# Mutating a minibinder against a GxxExxY protein

The target, a GxxExxY protein from Alphaproteobacteria (possibly one domain of it): MDQQTIENTMLAAIATLQQEEATILQFDVGERTICACLAAILKRTFDHHAVHVEYNRHGIYPKEIELPDGAGELTEKRIFPDIIVHKPGHDDANLLVVEVKKTTNPVDDDLDIAKLQQIKQQIGYDFAVFLRLPTGPHPDPAGLRIVWV

The starting binder, 69 residues long: MQFRLEEDTPDAVVYRFDSNTGTGTVRLDADGRISVEMEGEPNPAIVAAAREIMRWYVKVNPRLRRLVR

A model of the two together, with the target as the first chain:
Amino acid sequence: MDQQTIENTMLAAIATLQQEEATILQFDVGERTICACLAAILKRTFDHHAVHVEYNRHGIYPKEIELPDGAGELTEKRIFPDIIVHKPGHDDANLLVVEVKKTTNPVDDDLDIAKLQQIKQQIGYDFAVFLRLPTGPHPDPAGLRIVWV
Amino acid sequence: MQFRLEEDTPDAVVYRFDSNTGTGTVRLDADGRISVEMEGEPNPAIVAAAREIMRWYVKVNPRLRRLVR
Repeated sequence: MDQQTIENTMLAAIATLQQEEATILQFDVGERTICACLAAILKRTFDHHAVHVEYNRHGIYPKEIELPDGAGELTEKRIFPDIIVHKPGHDDANLLVVEVKKTTNPVDDDLDIAKLQQIKQQIGYDFAVFLRLPTGPHPDPAGLRIVWV
Repeated sequence: MQFRLEEDTPDAVVYRFDSNTGTGTVRLDADGRISVEMEGEPNPAIVAAAREIMRWYVKVNPRLRRLVR
């Protein structure tokens, strides 16, 4: 699969989420719920893969990556990517990793993007994307951000 | 992809967007029509997705909805 195809797929999934799950987005429900809904939509396209939320395995072992600590030293951290598209127990089928934030969450994108870069490189995903999704009673299209790593 | 407000007038609201396949605009006019134009050769999948993404915002965002009335 190429970058254009995965990008088109994600855009279609976001449109579907907005159509089918408008209410949960307007109610500004927790990111975990939004991720579950988006993962279900992605499963429709990736029917030869598993699509999981908060999955903590790399092959048969817990997912751990090296991240800088507060002093800049690398330490292994257990991670739970928001959404993954993969074949469980296989390192050679890690297709897509997705990190999600609502626009009502004030956490800066850069921390999630940096984490996603390390997940992609160290675990070995073909594609990695950060999504900032507009939520709340009157979401604004200017808040939508899709960043491929 | 990010949408950036480019025009907000009584006649239209226009957002510019960038994607891996290029740059384009999404226009909501006073008749409530949503049109998408891309610079260079259009990608039909991107055009369709951008239109569908914008359709939800028109329904739920009062500033955008005012153009449909």

The target site has a helical face running from Gln3 to Gln26, a proline-rich stretch from Pro134 to Leu144, and a strand containing Ile146. The binder lays its first helix across this site and pairs its first strand with the target's. Nothing here has been assayed; all structures and effects on binding are model predictions.

Each variant is built on the running best and compared with it. Mutations are always in the binder, and the residues they contact belong to the target.

## The first helix and its surroundings

The first variant is p.Phe3Ile/p.Val60Gln. Phe3 packs on Leu144, while Val60 sits against Gln26 and Pro139 and makes a backbone hydrogen bond to His138. The interface is predicted to become weaker. Ile3 adds Pro141 and Ala142, but Gln60 keeps only Pro139. A flexible, polar side chain may fit there less well than compact valine, though the two effects cannot be separated.

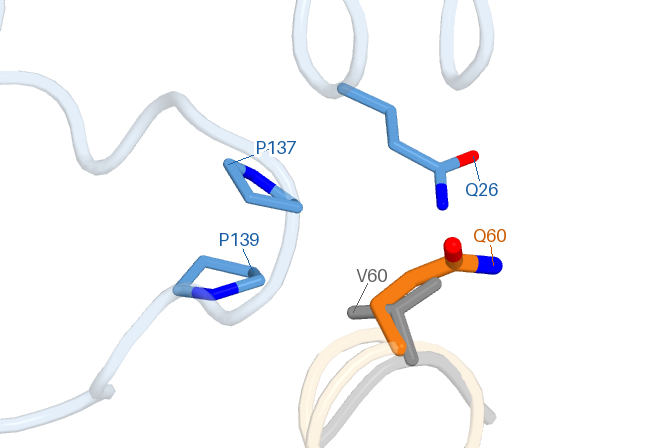
Position 60 in p.Val60Gln beside target Gln26, Pro137 and Pro139, with the old side chain gray, the new one orange and target residues blue. Here and below, any dashes link polar atoms that lie close in one sampled model; the discussion ignores those that don't recur across predictions.

Next, p.Ile46Thr/p.Val60Gln combines that same valine replacement with a change at Ile46, which grazes Asn8 and Leu11. Introducing the pair sharply lowers predicted affinity. No reliable pose emerges; losing hydrophobic bulk at 46 may compound any cost of Gln60.

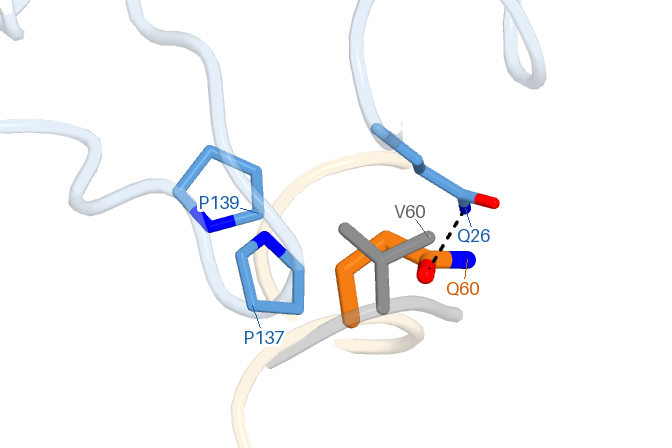
The p.Val60Gln mutation near target Gln26, Pro137 and Pro139.

In p.Gly22Ala/p.Ala45Lys, Gly22 has no consistent target contact and Ala45 rests on Asn8. This variant is expected to bind more strongly and becomes the running best. Ala22 still makes no steady contact and Lys45 only brushes Asn8, but new hydrogen bonds join binder Thr21 to target Glu7 and binder Asn61 to target Asp140. Alanine may stiffen its loop; the mutated residues' contacts do not explain the gain.

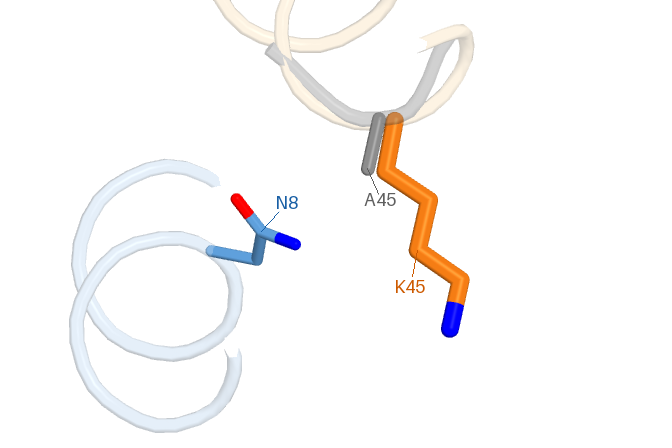
The p.Ala45Lys mutation beside target Asn8.

The p.Met54Asn/p.Val60Ile variant changes Met54, which lies on Pro141, and Val60, on Gln26 and Pro139. The modelled interface becomes much weaker, without a dependable pose. Asparagine may be too polar beside the proline, or isoleucine may crowd position 60.

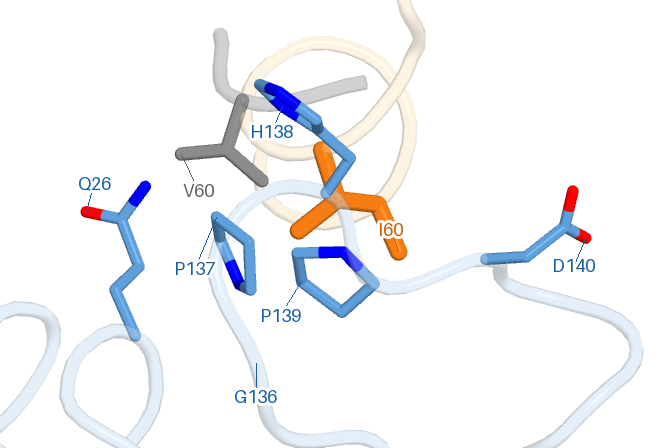
The p.Val60Ile mutation laid onto the earlier pose, with target Gln26 and Gly136 through Asp140.

In p.Asn20Arg/p.Asn43His/p.Glu52Tyr, Asn20 hydrogen-bonds to Glu7, Asn43 skims Gln4 and Asn8, and Glu52 skims Ala15, Gln18 and Gln19. Predicted affinity falls steeply. Arg20 leaves Glu7 for Gln3 and Trp148, His43 packs on Gln4, and Tyr52 makes a backbone hydrogen bond to Gln19. Binder Ile53 loses target Ile14, so the larger side chains may be unseating the helix.

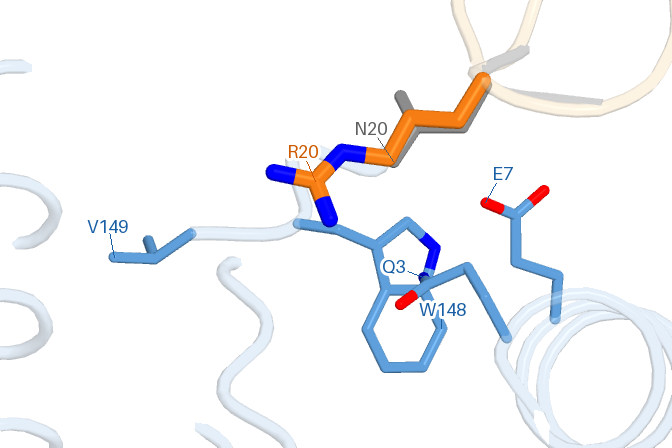
The p.Asn20Arg mutation among target Gln3, Glu7, Trp148 and Val149.

## Facing the prolines

The p.Glu52Asn/p.Tyr57Phe variant pairs that lightly engaged glutamate with Tyr57, which hydrogen-bonds to Gln18 and packs against it, Pro134, Pro139, Asp140 and Pro141. It is predicted to bind more strongly, and both mutations carry forward. Asn52 remains peripheral. Phe57 gives up Gln18 but keeps the other four partners. Aromatic rings stack well on proline, which may make the hydroxyl dispensable, although the gain could come from either mutation.

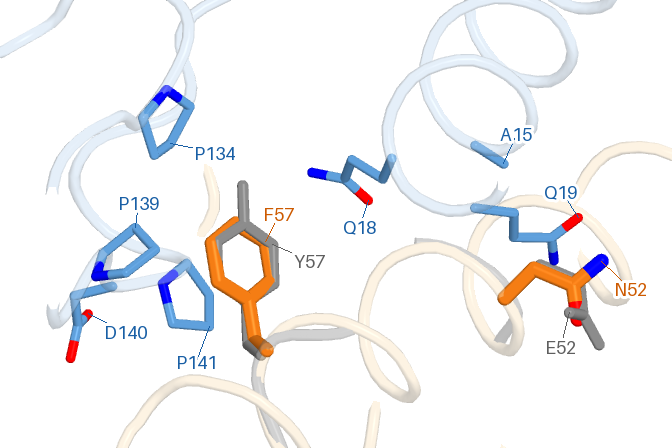
The p.Tyr57Phe and p.Glu52Asn mutations with target Ala15, Gln18, Gln19, Pro134 and Pro139 through Pro141.

Under p.Phe57Trp/p.Leu64Met, which replaces that ring and a leucine lying on Pro141, the computed interface becomes far weaker. Trp57 retains only Pro141, Met64 has no steady contact, and binder Ile53 loses target Ile14 and Leu144. The indole is probably too large for this spot.

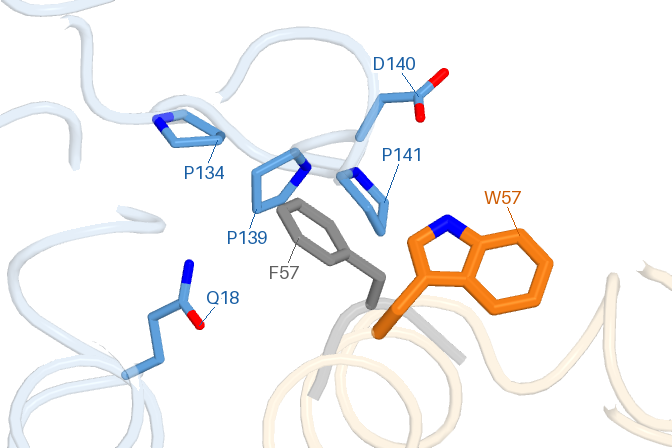
The p.Phe57Trp mutation with target Gln18, Pro134 and Pro139 through Pro141.

Next is p.Tyr15Phe/p.Asn20Asp/p.Phe57Tyr. Tyr15 hydrogen-bonds to Asp140 and packs on Pro141, Asn20 now only brushes Gln3, Glu7 and Trp148, and Phe57 covers the prolines. Predicted affinity drops sharply, and no convincing pose remains. Phe15 cannot make the Asp140 hydrogen bond, one possible cause among three changes.

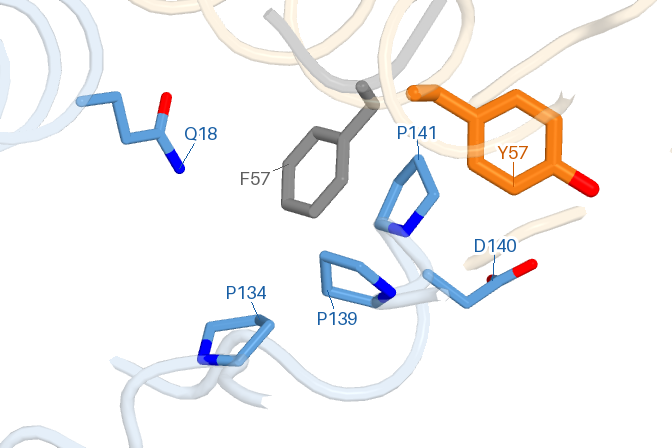
The p.Phe57Tyr mutation laid onto the earlier pose, near target Gln18, Pro134 and Pro139 through Pro141.

## The first strand and the rim

In p.Met1Val/p.Asn43Ala, Met1 packs on Leu11 and Ile146 and pairs backbones with the latter, while Asn43 grazes Gln4 and Asn8. The variant is expected to bind less strongly. Val1 keeps those contacts, Ala43 has none that last, and binder Ile53 loses target Leu144. Shorter valine may fill the hydrophobic patch less fully.

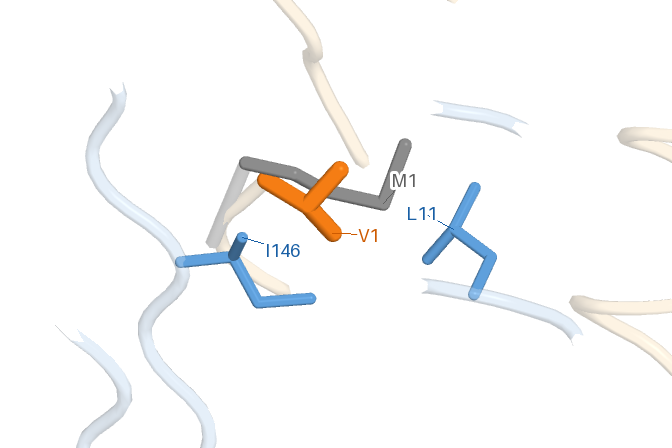
The p.Met1Val mutation against target Leu11 and Ile146.

The p.Asn20Met/p.Trp56Leu/p.Asn61Leu variant replaces peripheral Asn20, the Trp56 that spans Gln18, Ala22, Leu25 and Pro139, and the Asn61 that hydrogen-bonds to Asp140 and the Pro139 backbone. The predicted interface becomes much weaker. There is no trustworthy pose, plausibly because leucine supplies neither tryptophan's broad surface nor asparagine's polar group.

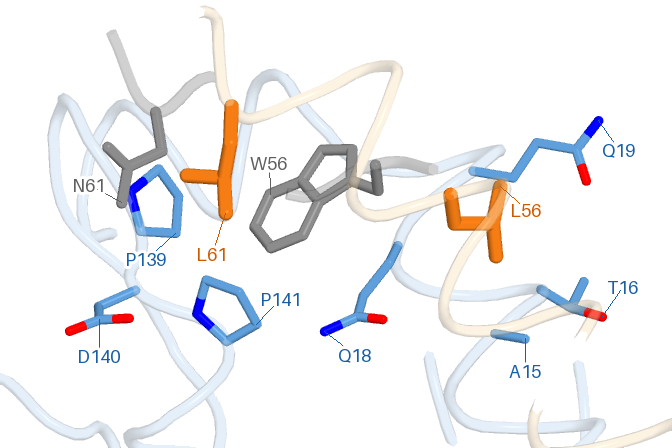
The p.Trp56Leu and p.Asn61Leu mutations with target Ala15, Thr16, Gln18, Gln19 and Pro139 through Pro141.

Introducing p.Asn52Gln/p.Pro62Ser, where Asn52 skims Ala15 and Gln18 and Pro62 rests on His138, leaves predicted affinity about the same. Gln52 packs on Ala15 and hydrogen-bonds to Gln19, while Ser62 lets go of His138. These changes may cancel, or both may matter little. Neither is kept.

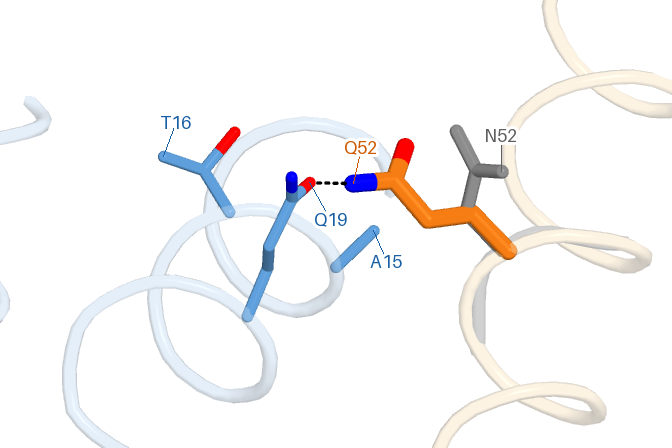
The p.Asn52Gln mutation beside target Ala15, Thr16 and Gln19.

In p.Phe3Tyr/p.Ser19Glu/p.Phe57Tyr, Phe3 lies on Pro141 and Leu144, Ser19 hydrogen-bonds to Glu7, and Phe57 sits on the prolines. The variant is predicted to bind far less strongly and finds no reliable pose. Glu19 could repel target Glu7, and Tyr3 brings a hydroxyl to a nonpolar patch.

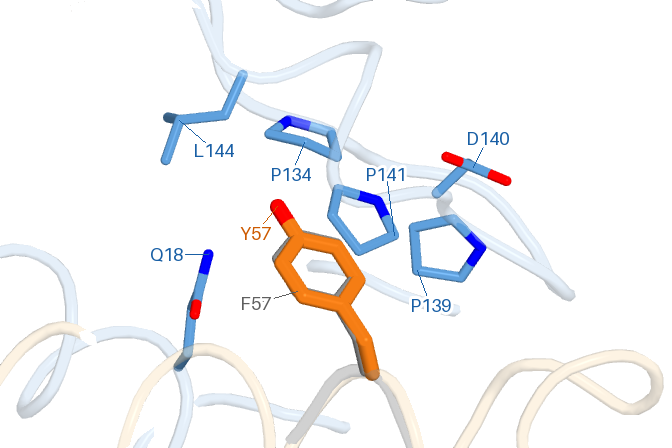
The p.Phe57Tyr mutation with target Gln18, Pro134, Pro139 through Pro141 and Leu144.

Under p.Asn20Arg/p.Phe57Leu, changing the asparagine near Glu7 and the ring on the prolines, the modelled interface becomes much weaker. Again the pose is uncertain. Leucine lacks a flat face for the prolines, but Arg20 has now appeared in two steep declines and may share responsibility.

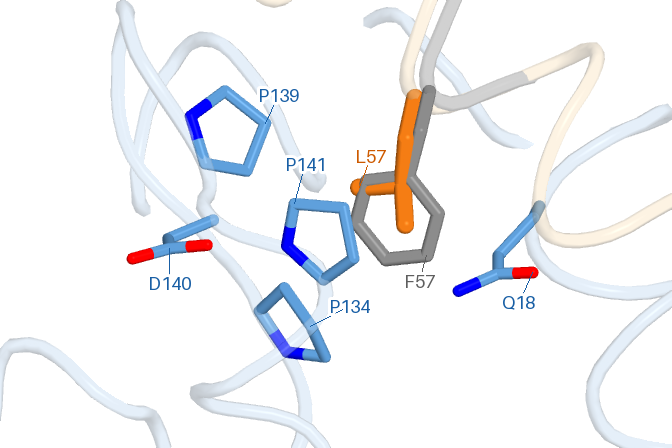
The p.Phe57Leu mutation with target Gln18, Pro134 and Pro139 through Pro141.

The p.Phe3Gln/p.Asn43Asp/p.Pro62Met variant changes Phe3 on Pro141 and Leu144, Asn43 near Gln4 and Asn8, and Pro62 on His138. It lowers predicted affinity. Gln3 hydrogen-bonds to the Pro141 backbone but leaves Leu144, Asp43 bonds to Gln4 and Asn8, and Met62 loses His138. The new hydrogen bonds apparently fail to repay the lost packing.

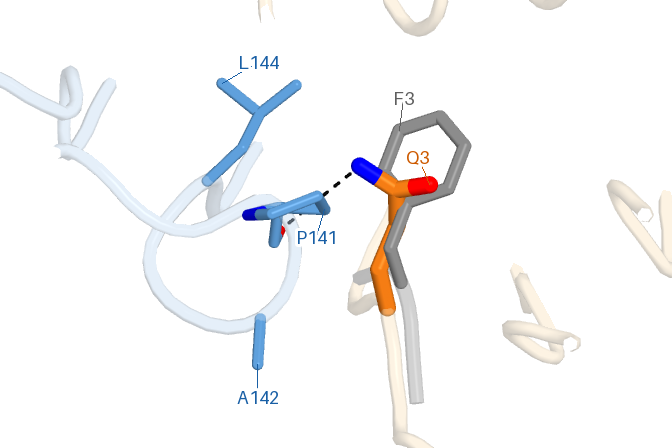
The binder's p.Phe3Gln mutation beside target Pro141, Ala142 and Leu144.

## Around the target's Glu7 and Asp140

In p.Ser19Asp/p.Met54Asp/p.Asn61Ala, Ser19 bonds to Glu7, Met54 now grazes Pro141, and Asn61 bonds to Pro139 and Asp140. The variant is expected to bind much less strongly, with no credible pose. Both aspartates put negative charge near acidic parts of the target, a likely penalty.

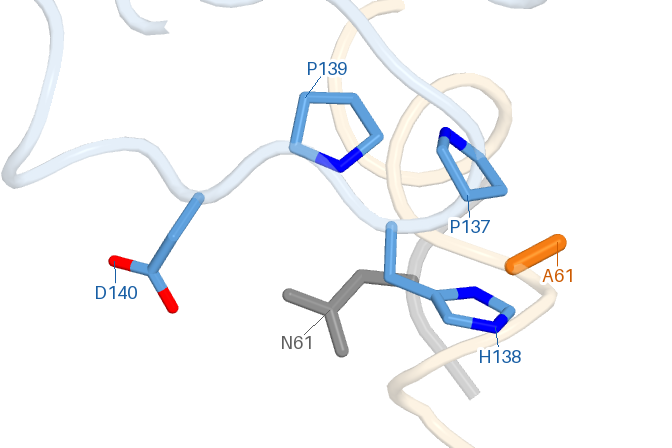
The p.Asn61Ala mutation laid onto the earlier pose, with target Pro137 through Asp140.

Under p.Arg16Ala/p.Asn20Asp, where Arg16 has no steady contact and Asn20 brushes Gln3, Glu7 and Trp148, the predicted interface becomes neither stronger nor weaker. Ala16 stays clear of the target and Asp20 keeps the same light contacts. The running best stands, and Asp20 looks an unlikely sole cause of the earlier decline with p.Tyr15Phe.

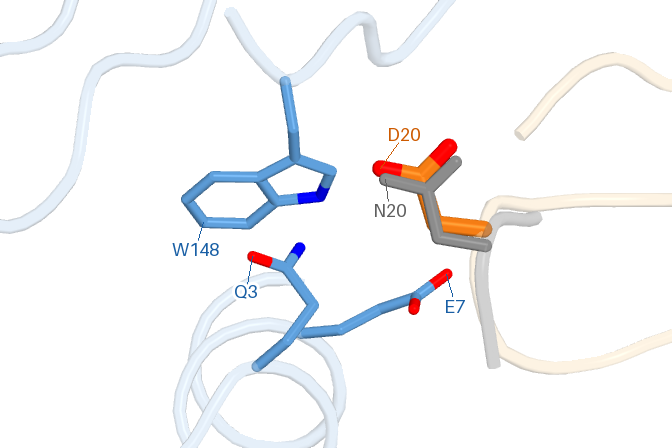
The p.Asn20Asp mutation near target Gln3, Glu7 and Trp148.

In p.Leu28Val/p.Lys45Ala/p.Asn61Ser, Leu28 has no steady target contact, Lys45 grazes Asn8, and Asn61 bonds to Pro139 and Asp140. Introducing these raises predicted affinity, giving a new running best. Val28 stays off the target, Ala45 packs on Asn8, and Ser61 keeps the Asp140 bond. Binder Asn20 and Ile53 regain hydrogen bonds to target Glu7 and Gln18. Smaller side chains may let the binder settle better, though none can be credited alone.

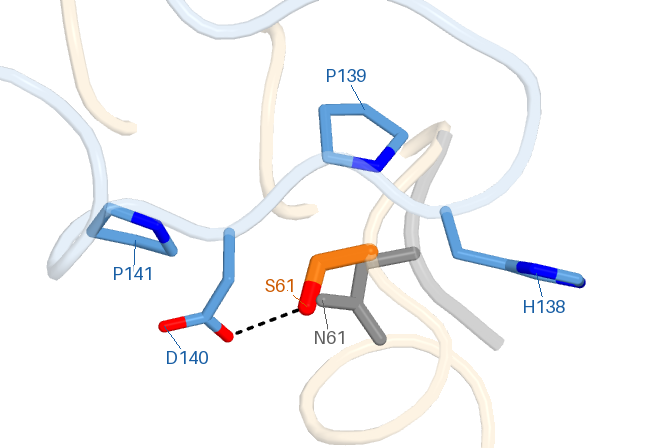
The p.Asn61Ser mutation beside target His138 through Pro141.

The p.Asn20Pro/p.Ile53Glu/p.Phe57Tyr variant changes Asn20 on Glu7, Ile53 on Ile14, Ala15 and Leu144, and Phe57 on the prolines. It is predicted to bind far less strongly and has no dependable pose. Burying glutamate in a hydrophobic patch is the likeliest problem, though proline may also distort the loop.

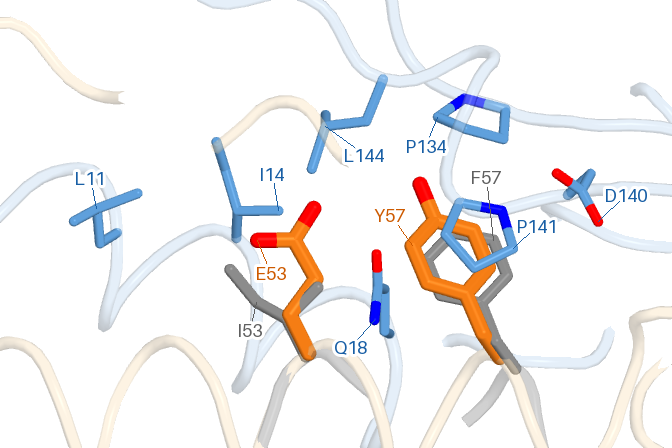
The p.Phe57Tyr and p.Ile53Glu mutations laid onto the earlier pose, with target Leu11, Ile14, Gln18, Pro134, Asp140, Pro141 and Leu144.

Under p.Phe57Tyr/p.Ser61Ala, changing the ring on the prolines and the serine bonded to Asp140, the computed interface stays about as strong, and neither mutation is kept. Tyr57 recovers the Gln18 hydrogen bond, while Ala61 only brushes its neighbours. Binder Tyr15 and Arg63 lose their bonds to target Asp140, and binder Leu64 leaves Pro141. Gains and losses may balance, suggesting that the earlier steep declines with Tyr57 or Ala61 owe much to their companion mutations.

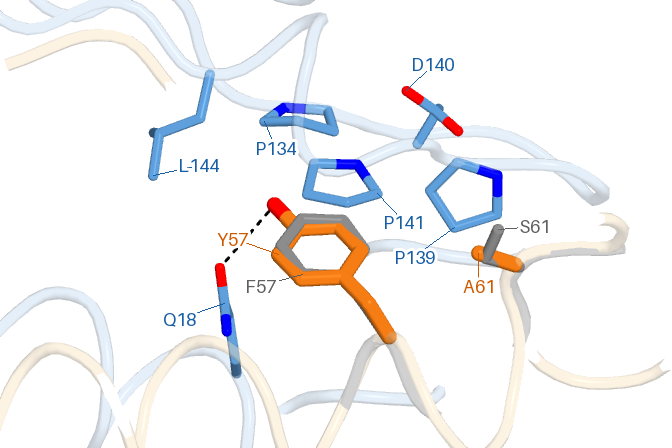
The p.Phe57Tyr and p.Ser61Ala mutations with target Gln18, Pro134, Pro139 through Pro141 and Leu144.

## The complete interface

The overall best differs from the start by p.Gly22Ala/p.Leu28Val/p.Glu52Asn/p.Tyr57Phe/p.Asn61Ser, with position 45 back at alanine. It is predicted to bind far better than the start, with a confidently modelled interface.

Its sequence: MQFRLEEDTPDAVVYRFDSNTATGTVRVDADGRISVEMEGEPNPAIVAAARNIMRWFVKVSPRLRRLVR

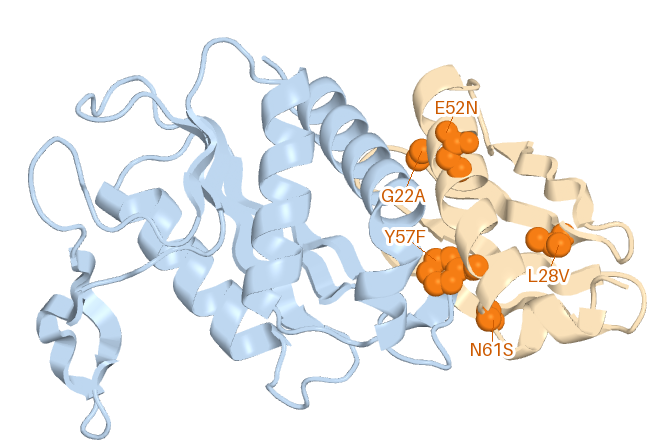
The final complex, with the target pale blue, the binder pale orange and side chains that differ from the start as orange spheres.

The predictions favor a hydrophobic center: binder Ile53 on target Ile14, Ala15 and Leu144, Trp56 across Gln18, Leu25 and Pro139, and a six-membered aromatic ring at 57 on the prolines. Around it, they favor keeping binder Met1 on target Leu11 and Ile146, Val60 on Pro139, and Phe3, Met54 and Leu64 by Pro141.

At the edges, the preferred design has small residues at binder positions 45 and 61. It meets target Asp140 with Tyr15, Ser61 and Arg63, and target Glu7 with Asn20.

Since mutations always come in groups, the cautions are inferences. The predictions argue against acids at binder positions 19, 53 and 54, arginine at 20, tryptophan or leucine at 57, and trading nonpolar packing for extra hydrogen bonds.